# Substitutions in a nanobody designed against a GntR family regulator

Target, a GntR family transcriptional regulator from Planctomycetota (possibly a single domain): MYLHLDHQSGEPIYRQIVEQIKFKIACGQLVPADRLPSIRELAGQLKVNPRTVVQAYDELQSGGLVVCKQGQGVFITDNHGAMPAGLRRKAIEDLIKRTLAETSRLGADVSEVRRIFEEVAKEMGAGK

Starting nanobody: QVQLQESGGGSVQPGGSLTLSCAASGYDSSSSLMGWFRQAPGKENEGVAAINESGGFTTYADSVKGRFTISRDNAKDTVYLRMNSLKPEDTAIYYCASIGDRPGGGGLLVYWGQGTQVTVSS

This is the structural model for those sequences.
């Protein structure tokens, strides 16, 4: 695992470690059950005091992002918000929500919108 | 509730520049790590850049380092991604995200924007 530290930023090093790991979890680069480097391994890679890595891992564990399994290491948990797997699905859902809000302003209920949708889709040839 | 609105996407030629903006609104949006992510068709999602609450910490994907700059203006609750020297492989939908902690140690709480299209082609 590769992290970039900025010793001149004024931000505490342990916080930089925590924030980069959060970013990697959110983008799906670190997934549930992935094993993080040991405290010694990461401290050596980053050339920092092992206590700094302990502090970072303790904060991650307190936040529910990792779990320490004695004798096995530190692992990413599965109880967090990863990037949604269906970004296309989310975009479609948002379009539908906006459409339903506008048709509600026109006095249409959902049953009417569904009927009209089916008619429009048939006219456009999407179901042929 | 945190709402994110991206803007600034568009089409440019290779070597061109764009600046994306992400306006945050709603409760407690300033306390989050803010990031930009992208997804090209048929490819995995990629974290592009992130900036912390104070602006004192930034990180970049290797593929954009030296070309992209993330910044924030806390007075406007807005995060920016300045993209220079754009390449065809930078073509993607770009998403802004607010990355925070769930209370009680429940993991991350991430809010996603709607996305803005960036297209780089000759």
């Amino acid at each position: 695992m590769y992290l970039h530290l900025d010793h001149q930023s004024g931000e505490p090093i342990y916080r930089q470690i925590v924030e980069q790991i959060k970013f990697k979890i959110a983008c799906g680069q670190l997934v549930p059950a992935d094993r993080l480097p040991s405290i010694r391994e990461l401290a050596g890679q980053l050339k920092v005091n092992p206590r700094t890595v302990v502090q970072a891992y303790d904060e991650l564990q307190s936040g529910g992002l990792v779990v320490c399994k004695q004798g096995q290491g530190v692992f990413i948990t599965d109880n967090h918000g990863a990037m949604p797997a269906g970004l296309r699905r989310k975009a479609i859902e948002d379009l539908i929500k906006r459409t339903l809000a506008e048709t509600s302003r026109l006095g249409a209920d959902v049953s009417e919108v569904r009927r009209i949708f089916e008619e429009v889709a048939k006219e456009m040839g999407a179901g042929k | 509730q945190v709402q994110l609105q991206e803007s600034g996407g568009g089409s440019v030629q290779p070597g061109g520049s764009l600046t994306l903006s992400c306006a945050a609104s709603g409760y407690d949006s300033s306390s989050s790590l803010m990031g930009w992510f992208r997804q090209a068709p048929g490819k995995e999602n990629e974290g592009v850049a992130a900036i912390n609450e104070s602006g004192g910490f930034t990180t970049y994907a290797d593929s954009v380092k030296g070309r992209f700059t993330i910044s924030r203006d806390n007075a406007k609750d807005t995060v920016y991604l300045r993209m220079n020297s754009l390449k065809p492989e930078d073509t993607a939908i770009y998403y802004c995200a607010s990355i925070g902690d769930r209370p009680g140690g429940g993991g991350l709480l991430v809010y996603w924007g709607q996305g803005t299209q960036v297209t780089v082609s000759s």

Numbering runs sequentially along each chain, without an antibody scheme. Nothing was tested at the bench: all structures and effects on binding are model predictions.

The site centered on a target helix bearing Glu19, Lys22, Phe23, Ile25 and Ala26, flanked by loops containing Glu11, Gly63, Leu65 and His80. The starting nanobody met it with all three CDRs and several framework residues. Each design was built on and compared with the baseline, the best sequence up to that point.

## D101H/L108I

With D101H/L108I, predicted affinity for the target worsened. In CDR3, Asp101 had formed a salt bridge with the target's Lys22, whereas histidine lay against target Gly63. Ile108 kept leucine's contacts with target Ile25, Leu65 and His80 but missed Lys22. Both substitutions thus withdrew from that lysine, and a new hydrogen bond to it from binder Ser32 apparently did not compensate.

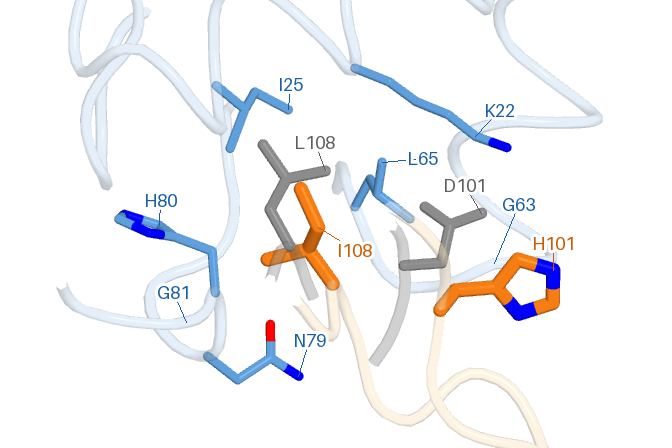
L108I and D101H, with old side chains in gray, new ones in orange, and target residues including Lys22, Ile25 and Leu65 in blue. In every panel, a dashed line is a polar contact in that particular model; the text goes by what most predictions agree on, which may be fewer bonds.

## I99G/G106Y

Here I99G/G106Y sharply lowered predicted binding. No reliable complex was obtained. In CDR3, Ile99 had rested against the target's Ala26, while Gly106 had only grazed target Gly63, Asn79 and His80. Losing a hydrophobic side chain or crowding a flexible loop could each have been responsible.

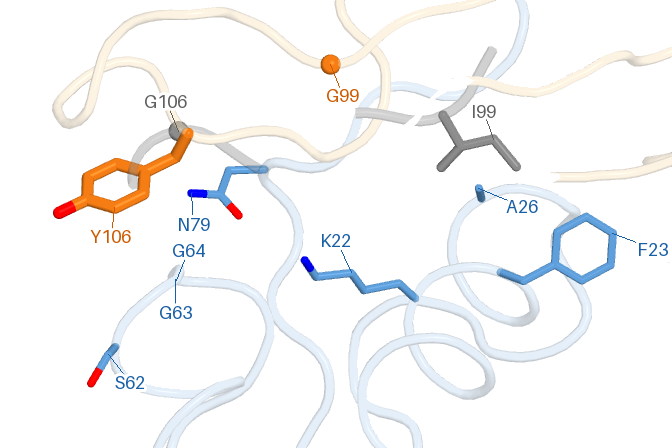
G106Y and I99G with target Phe23, Ala26, Gly63 and Asn79.

## G35Y/S54R/G105S/G106Y

Given G35Y/S54R/G105S/G106Y, the design was expected to bind far less well than the baseline. The model could not place it with confidence. Ser54 in CDR2 had hydrogen-bonded to the target's Glu11, but the three replaced glycines had made little or no target contact. Their value may have lain in the nanobody's own shape.

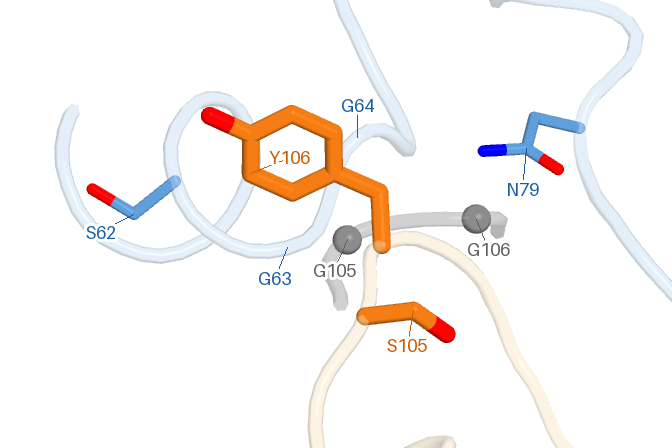
G106Y and G105S beside target Ser62, Gly63, Gly64 and Asn79.

## A50W/S54K

It seemed from the model that A50W/S54K left affinity lower. Tryptophan extended this CDR2 position's contact from the target's Phe23 to Glu19 and Gln20. However, Lys54 lost serine's hydrogen bond to target Glu11, and the binder's Asn52 and Phe57 both let go of Glu19. The large ring may have displaced its neighbors.

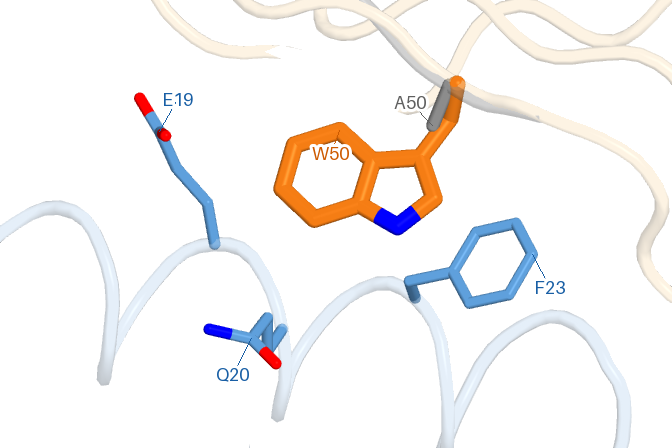
A50W with target Glu19, Gln20 and Phe23, the old binder laid onto the new pose.

## G35Q/N52H/F57S/L108M

For G35Q/N52H/F57S/L108M, predicted affinity fell steeply. No dependable pose emerged. Asn52 had hydrogen-bonded to the target's Glu11 and Glu19, Phe57 had covered target Gln16, Glu19 and Gln20, and Leu108 had supplied hydrophobic packing from CDR3. With so much disturbed, no single substitution could be blamed.

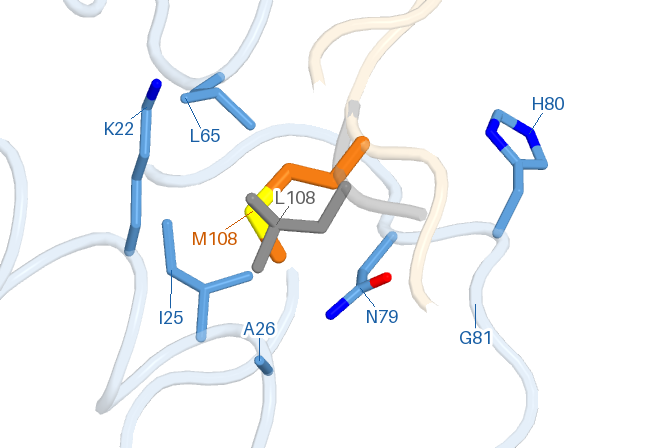
L108M among target Lys22, Ile25, Leu65 and His80.

## N52F/R102E/G107Q/L108I

Here N52F/R102E/G107Q/L108I greatly reduced computed binding. The complex was too uncertain to interpret. Phenylalanine could not reproduce Asn52's side-chain hydrogen bonds, and R102E reversed a charge near the target's Asn79. Gly107 had made a backbone-to-backbone hydrogen bond with target Gly63, a close approach that a side chain might obstruct.

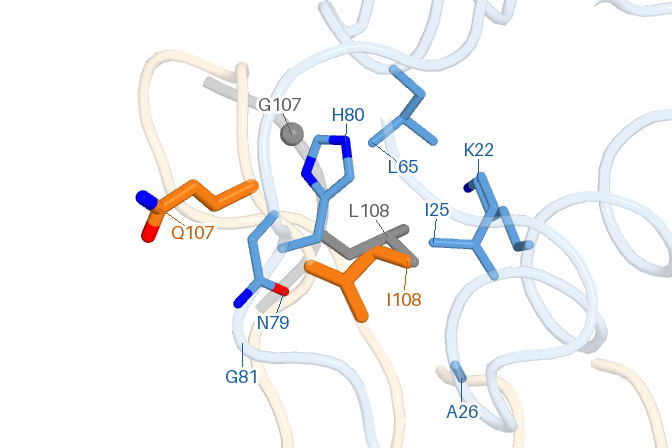
L108I and G107Q with target Ile25, Leu65, Asn79 and His80.

## N52E/G105R/G107A/L108G

With N52E/G105R/G107A/L108G, the design was predicted to fall well short of the baseline. Its placement was unresolved. N52E put an acid where asparagine had bonded to two target glutamates, inviting repulsion. L108G removed the side chain that had filled the space by the target's Ile25 and Leu65.

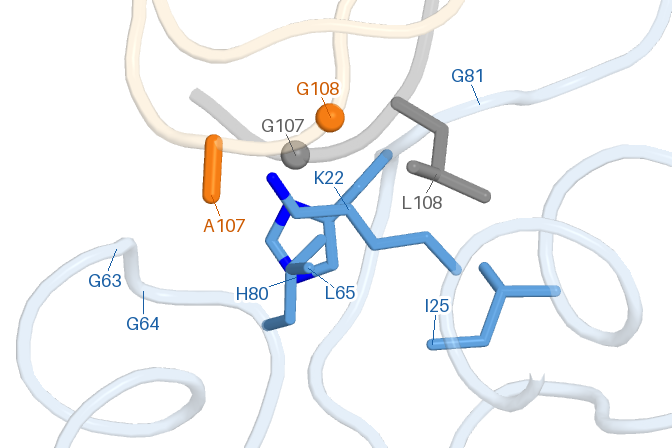
L108G and G107A with target Ile25, Gly63, Leu65 and His80.

## F57Y/G107I

The model suggested that F57Y/G107I left affinity much lower. It found no convincing pose. Tyrosine only added a hydroxyl to the ring lying on the target's Gln16, Glu19 and Gln20, whereas isoleucine put a branched side chain where the backbone had met target Gly63. The latter looked more disruptive, though neither was tried alone.

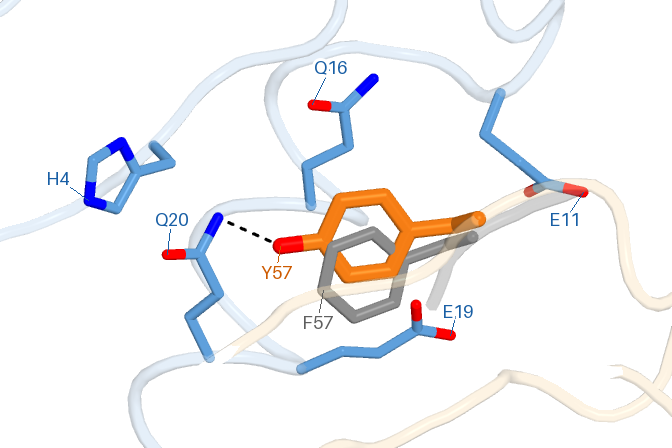
F57Y near target Gln16, Glu19 and Gln20.

## G106K/G107A

After G106K/G107A, predicted affinity dropped markedly. Lys106, like glycine, scarcely reached the target. Ala107 leaned on the target's Asn79 and His80, but the backbone hydrogen bond to Gly63 was gone. This suggested that even a methyl group could unsettle the loop, although the lysine may have contributed.

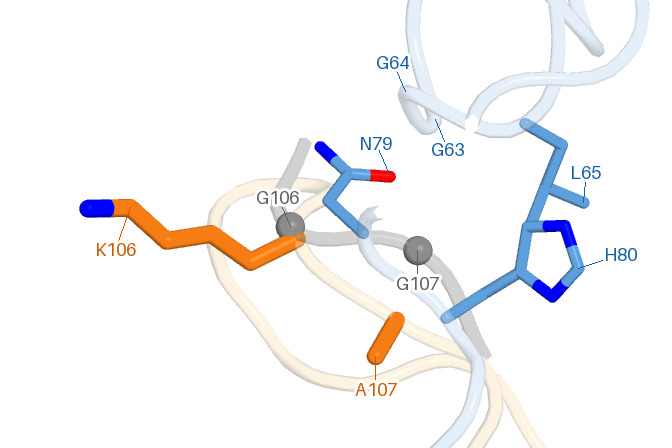
G107A and G106K beside target Gly63, Asn79 and His80.

## D28I/D101V

Here D28I/D101V raised predicted binding. Val101 exchanged the salt bridge for packing against the target's Lys22, Gly63 and Leu65, so a compact nonpolar group appeared to suit this spot. Position 28 in CDR1 had no lasting target contact before or after, and its share was unknown.

Elsewhere, the backbones of binder Ser31 and Gly56 gained hydrogen bonds to target Lys22 and Ser9, respectively. Binder Ile99 reached target Phe23, while Asn52 lost its hold on target Glu19. Both substitutions passed into the new baseline.

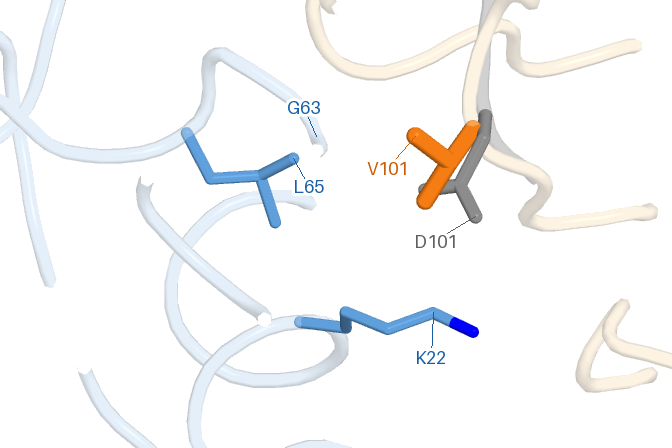
D101V with target Lys22, Gly63 and Leu65.

## L33R/A50F/N52K/E53V

Given L33R/A50F/N52K/E53V, the design was expected to surpass the baseline in binding by a wide margin. Arg33 in CDR1 retained leucine's packing on the target's Glu19 and Phe23 and added salt bridges to Glu11 and Glu19. Its long stem and charged tip plausibly matched this mixed hydrophobic and acidic surface. Phe50 offered an aromatic ring to target Phe23, where alanine had offered only a methyl. Neither Lys52 nor Val53 held a steady contact.

The pose shifted. The binder's Asn52 and Ser54 hydrogen bonds to target Glu11 were lost, as were those recently gained by Ser31 and Gly56. Framework Gln39 and Asn45 picked up target Leu87 and Cys27, respectively. All four substitutions were carried forward as the baseline.

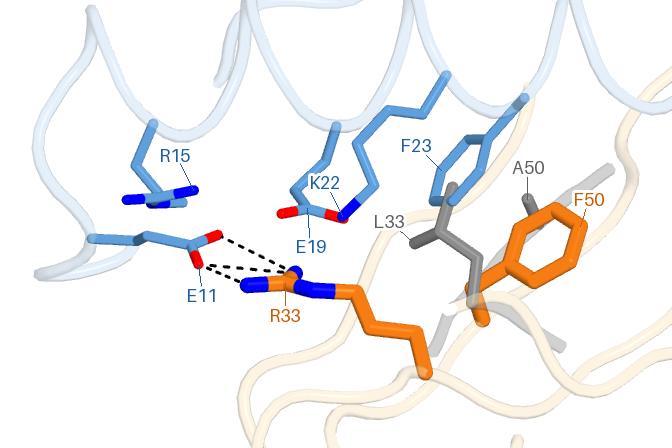
L33R and A50F with target Glu11, Glu19 and Phe23.

## R33D/F57R/V101P/G105W

It appeared that R33D/F57R/V101P/G105W left predicted affinity far lower. In a shifted pose, Asp33 paired with the target's Lys22 but sat close to the like-charged Glu19, and arginine's bridges were gone. Pro101 lost valine's packing. Arg57 bridged to target Glu11 and Trp105 reached target Asn79 and Leu87, yet these gains evidently did not offset the losses.

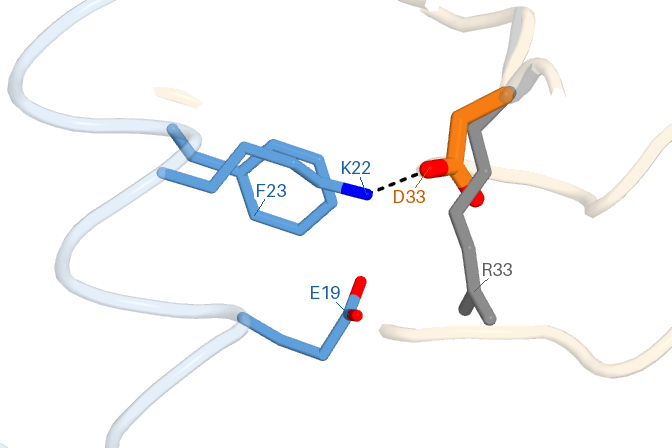
R33D with target Glu19, Lys22 and Phe23, the old binder laid onto the new pose.

## F50I/F57D/R102H/G105R

With F50I/F57D/R102H/G105R, computed affinity worsened greatly. No trustworthy complex resulted. Phe50 had lain against the target's Phe23 and Phe57 against Gly10 and Glu11, where an aspartate risked repulsion. R102H also replaced an arginine that, in this baseline, hydrogen-bonded to the backbone of target Asn79.

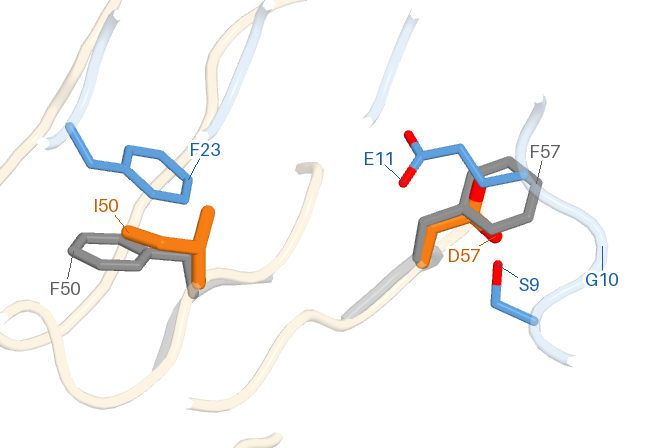
F57D and F50I with target Gly10, Glu11 and Phe23, the variant laid onto the earlier design's pose.

## R33K/F50V

Here R33K/F50V cut predicted binding sharply. Lys33 still lay along the target's Glu19 and Phe23 but formed neither salt bridge, suggesting that positive charge alone could not replace arginine's reach and broad guanidinium group. Val50 touched target Phe23 with a smaller side chain. Binder Lys65 also lost its salt bridge to target Asp6.

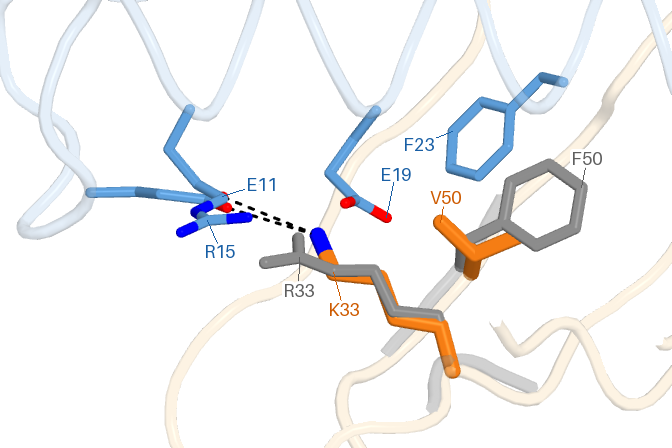
R33K and F50V with target Glu11, Glu19 and Phe23.

## F50I/F57N/G105H/G107L

Given F50I/F57N/G105H/G107L, the design was expected to bind much more weakly than the baseline. It could not be positioned reliably. The substitutions removed two CDR2 rings from the interface and added bulk to CDR3 beside the target's Gly63, and either could have been costly.

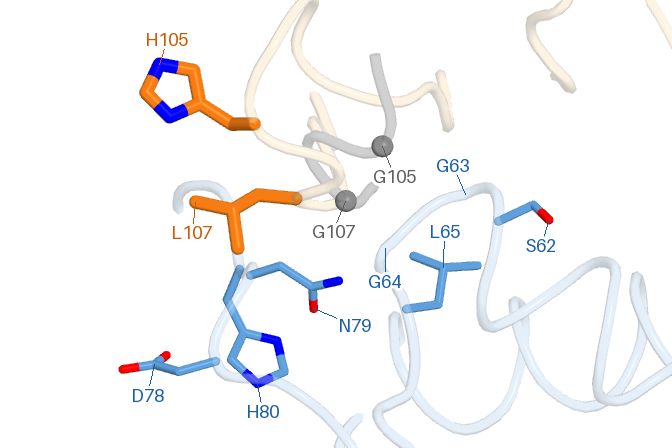
G107L and G105H near target Ser62, Gly63, Gly64 and Asn79.

## R33L/F50A

The model indicated that R33L/F50A left affinity far lower. This design restored two starting residues while keeping Lys52 and Val53. Leu33 touched the target's Glu19 without any salt bridge, and Ala50 still met target Phe23. As the pose moved, binder Lys52 paired with target Glu11 but approached the like-charged Arg15, and framework Gln39 left target Leu87 and Lys90. The reversal showed that Arg33 and Phe50 mattered as a pair in the predictions, without separating them.

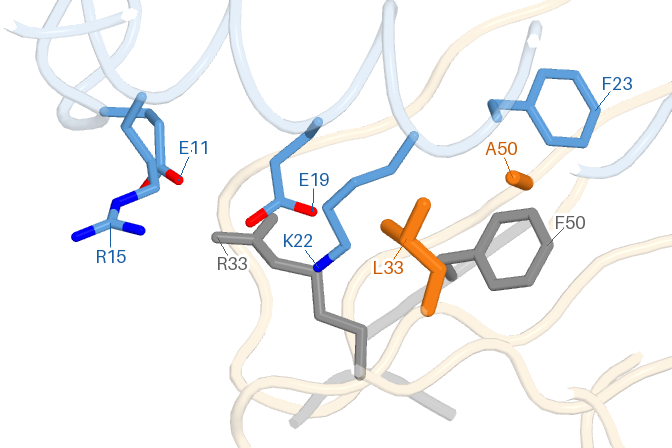
R33L and F50A with target Glu11, Arg15, Glu19 and Phe23.

## R33Q/F50W/V101M/L108T

For R33Q/F50W/V101M/L108T, predicted affinity declined steeply. The binding pose was uncertain. Glutamine lacked the charge that had engaged the target's glutamates, tryptophan and methionine enlarged two packed side chains, and threonine put a shorter, polar group by target Ile25 and Leu65. Any of these might have hurt.

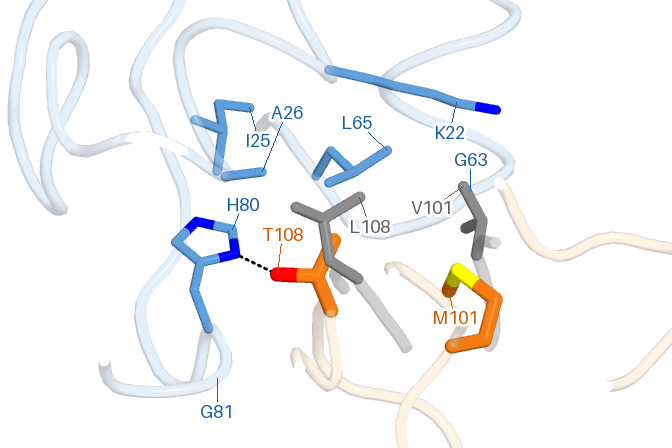
L108T and V101M with target Lys22, Ile25, Gly63 and Leu65.

## I28T/R33L/F50A/R102Y

Here I28T/R33L/F50A/R102Y lowered modelled binding substantially. Leu33 and Ala50 both touched the target's Phe23, but arginine's salt bridges were lost and the pose shifted. Binder Lys52 bridged to target Glu19, again near Arg15. Tyr102 lost the hydrogen bond to target Asn79, and position 28 remained off the interface. The result echoed the earlier R33L/F50A reversal.

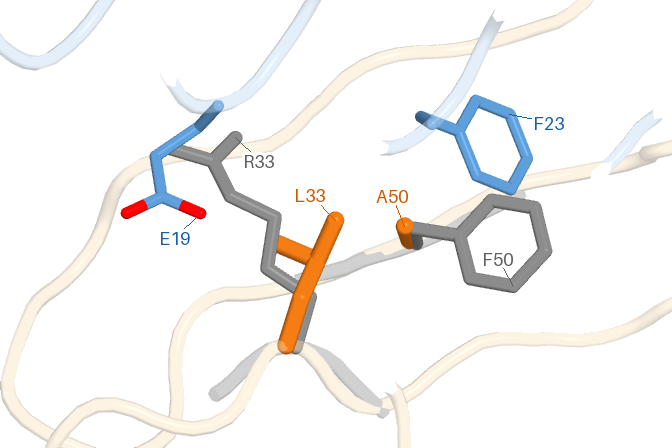
R33L and F50A with target Glu19 and Phe23, the old binder laid onto the new pose.

## The resulting design

The best design carried D28I/L33R/A50F/N52K/E53V/D101V. It was predicted to bind far better than the starting nanobody, through a confidently modelled interface.

Final sequence: QVQLQESGGGSVQPGGSLTLSCAASGYISSSSRMGWFRQAPGKENEGVAFIKVSGGFTTYADSVKGRFTISRDNAKDTVYLRMNSLKPEDTAIYYCASIGVRPGGGGLLVYWGQGTQVTVSS

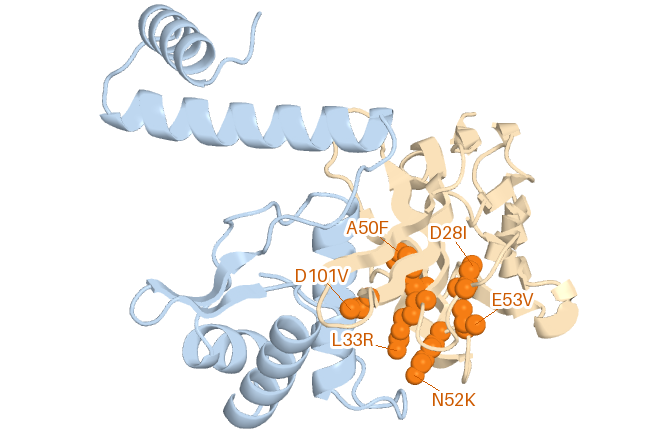
The whole final complex, with the target in pale blue, the binder in pale orange and the side chains that differ from the start as orange spheres.

## What the target wants from a binder

The predictions favored arginine at binder position 33, bridging the target's Glu11 and Glu19, together with phenylalanine at 50 against target Phe23. Binder Phe37, Thr59 and Ile99 completed the packing around that ring, and Phe57 covered target Gly10 and Glu11. In CDR3, the favored residues were a compact hydrophobic valine at 101, leucine at 108 against target Ile25 and Leu65, and glycine at 107, whose backbone bonded to target Gly63.

The framework also carried part of the modelled interface. Gln39, Asn45, Tyr95 and Trp112 gathered around the target's Leu87, while binder Asp62 and Lys65 made polar contacts with target Tyr2, His4 and Asp6.

The predictions disfavored acids facing the target's glutamates, lysine or neutral residues in place of Arg33, smaller side chains in place of Phe50, and replacement of the glycines at 105–107. Because every design combined substitutions, these single-position preferences remain inferences.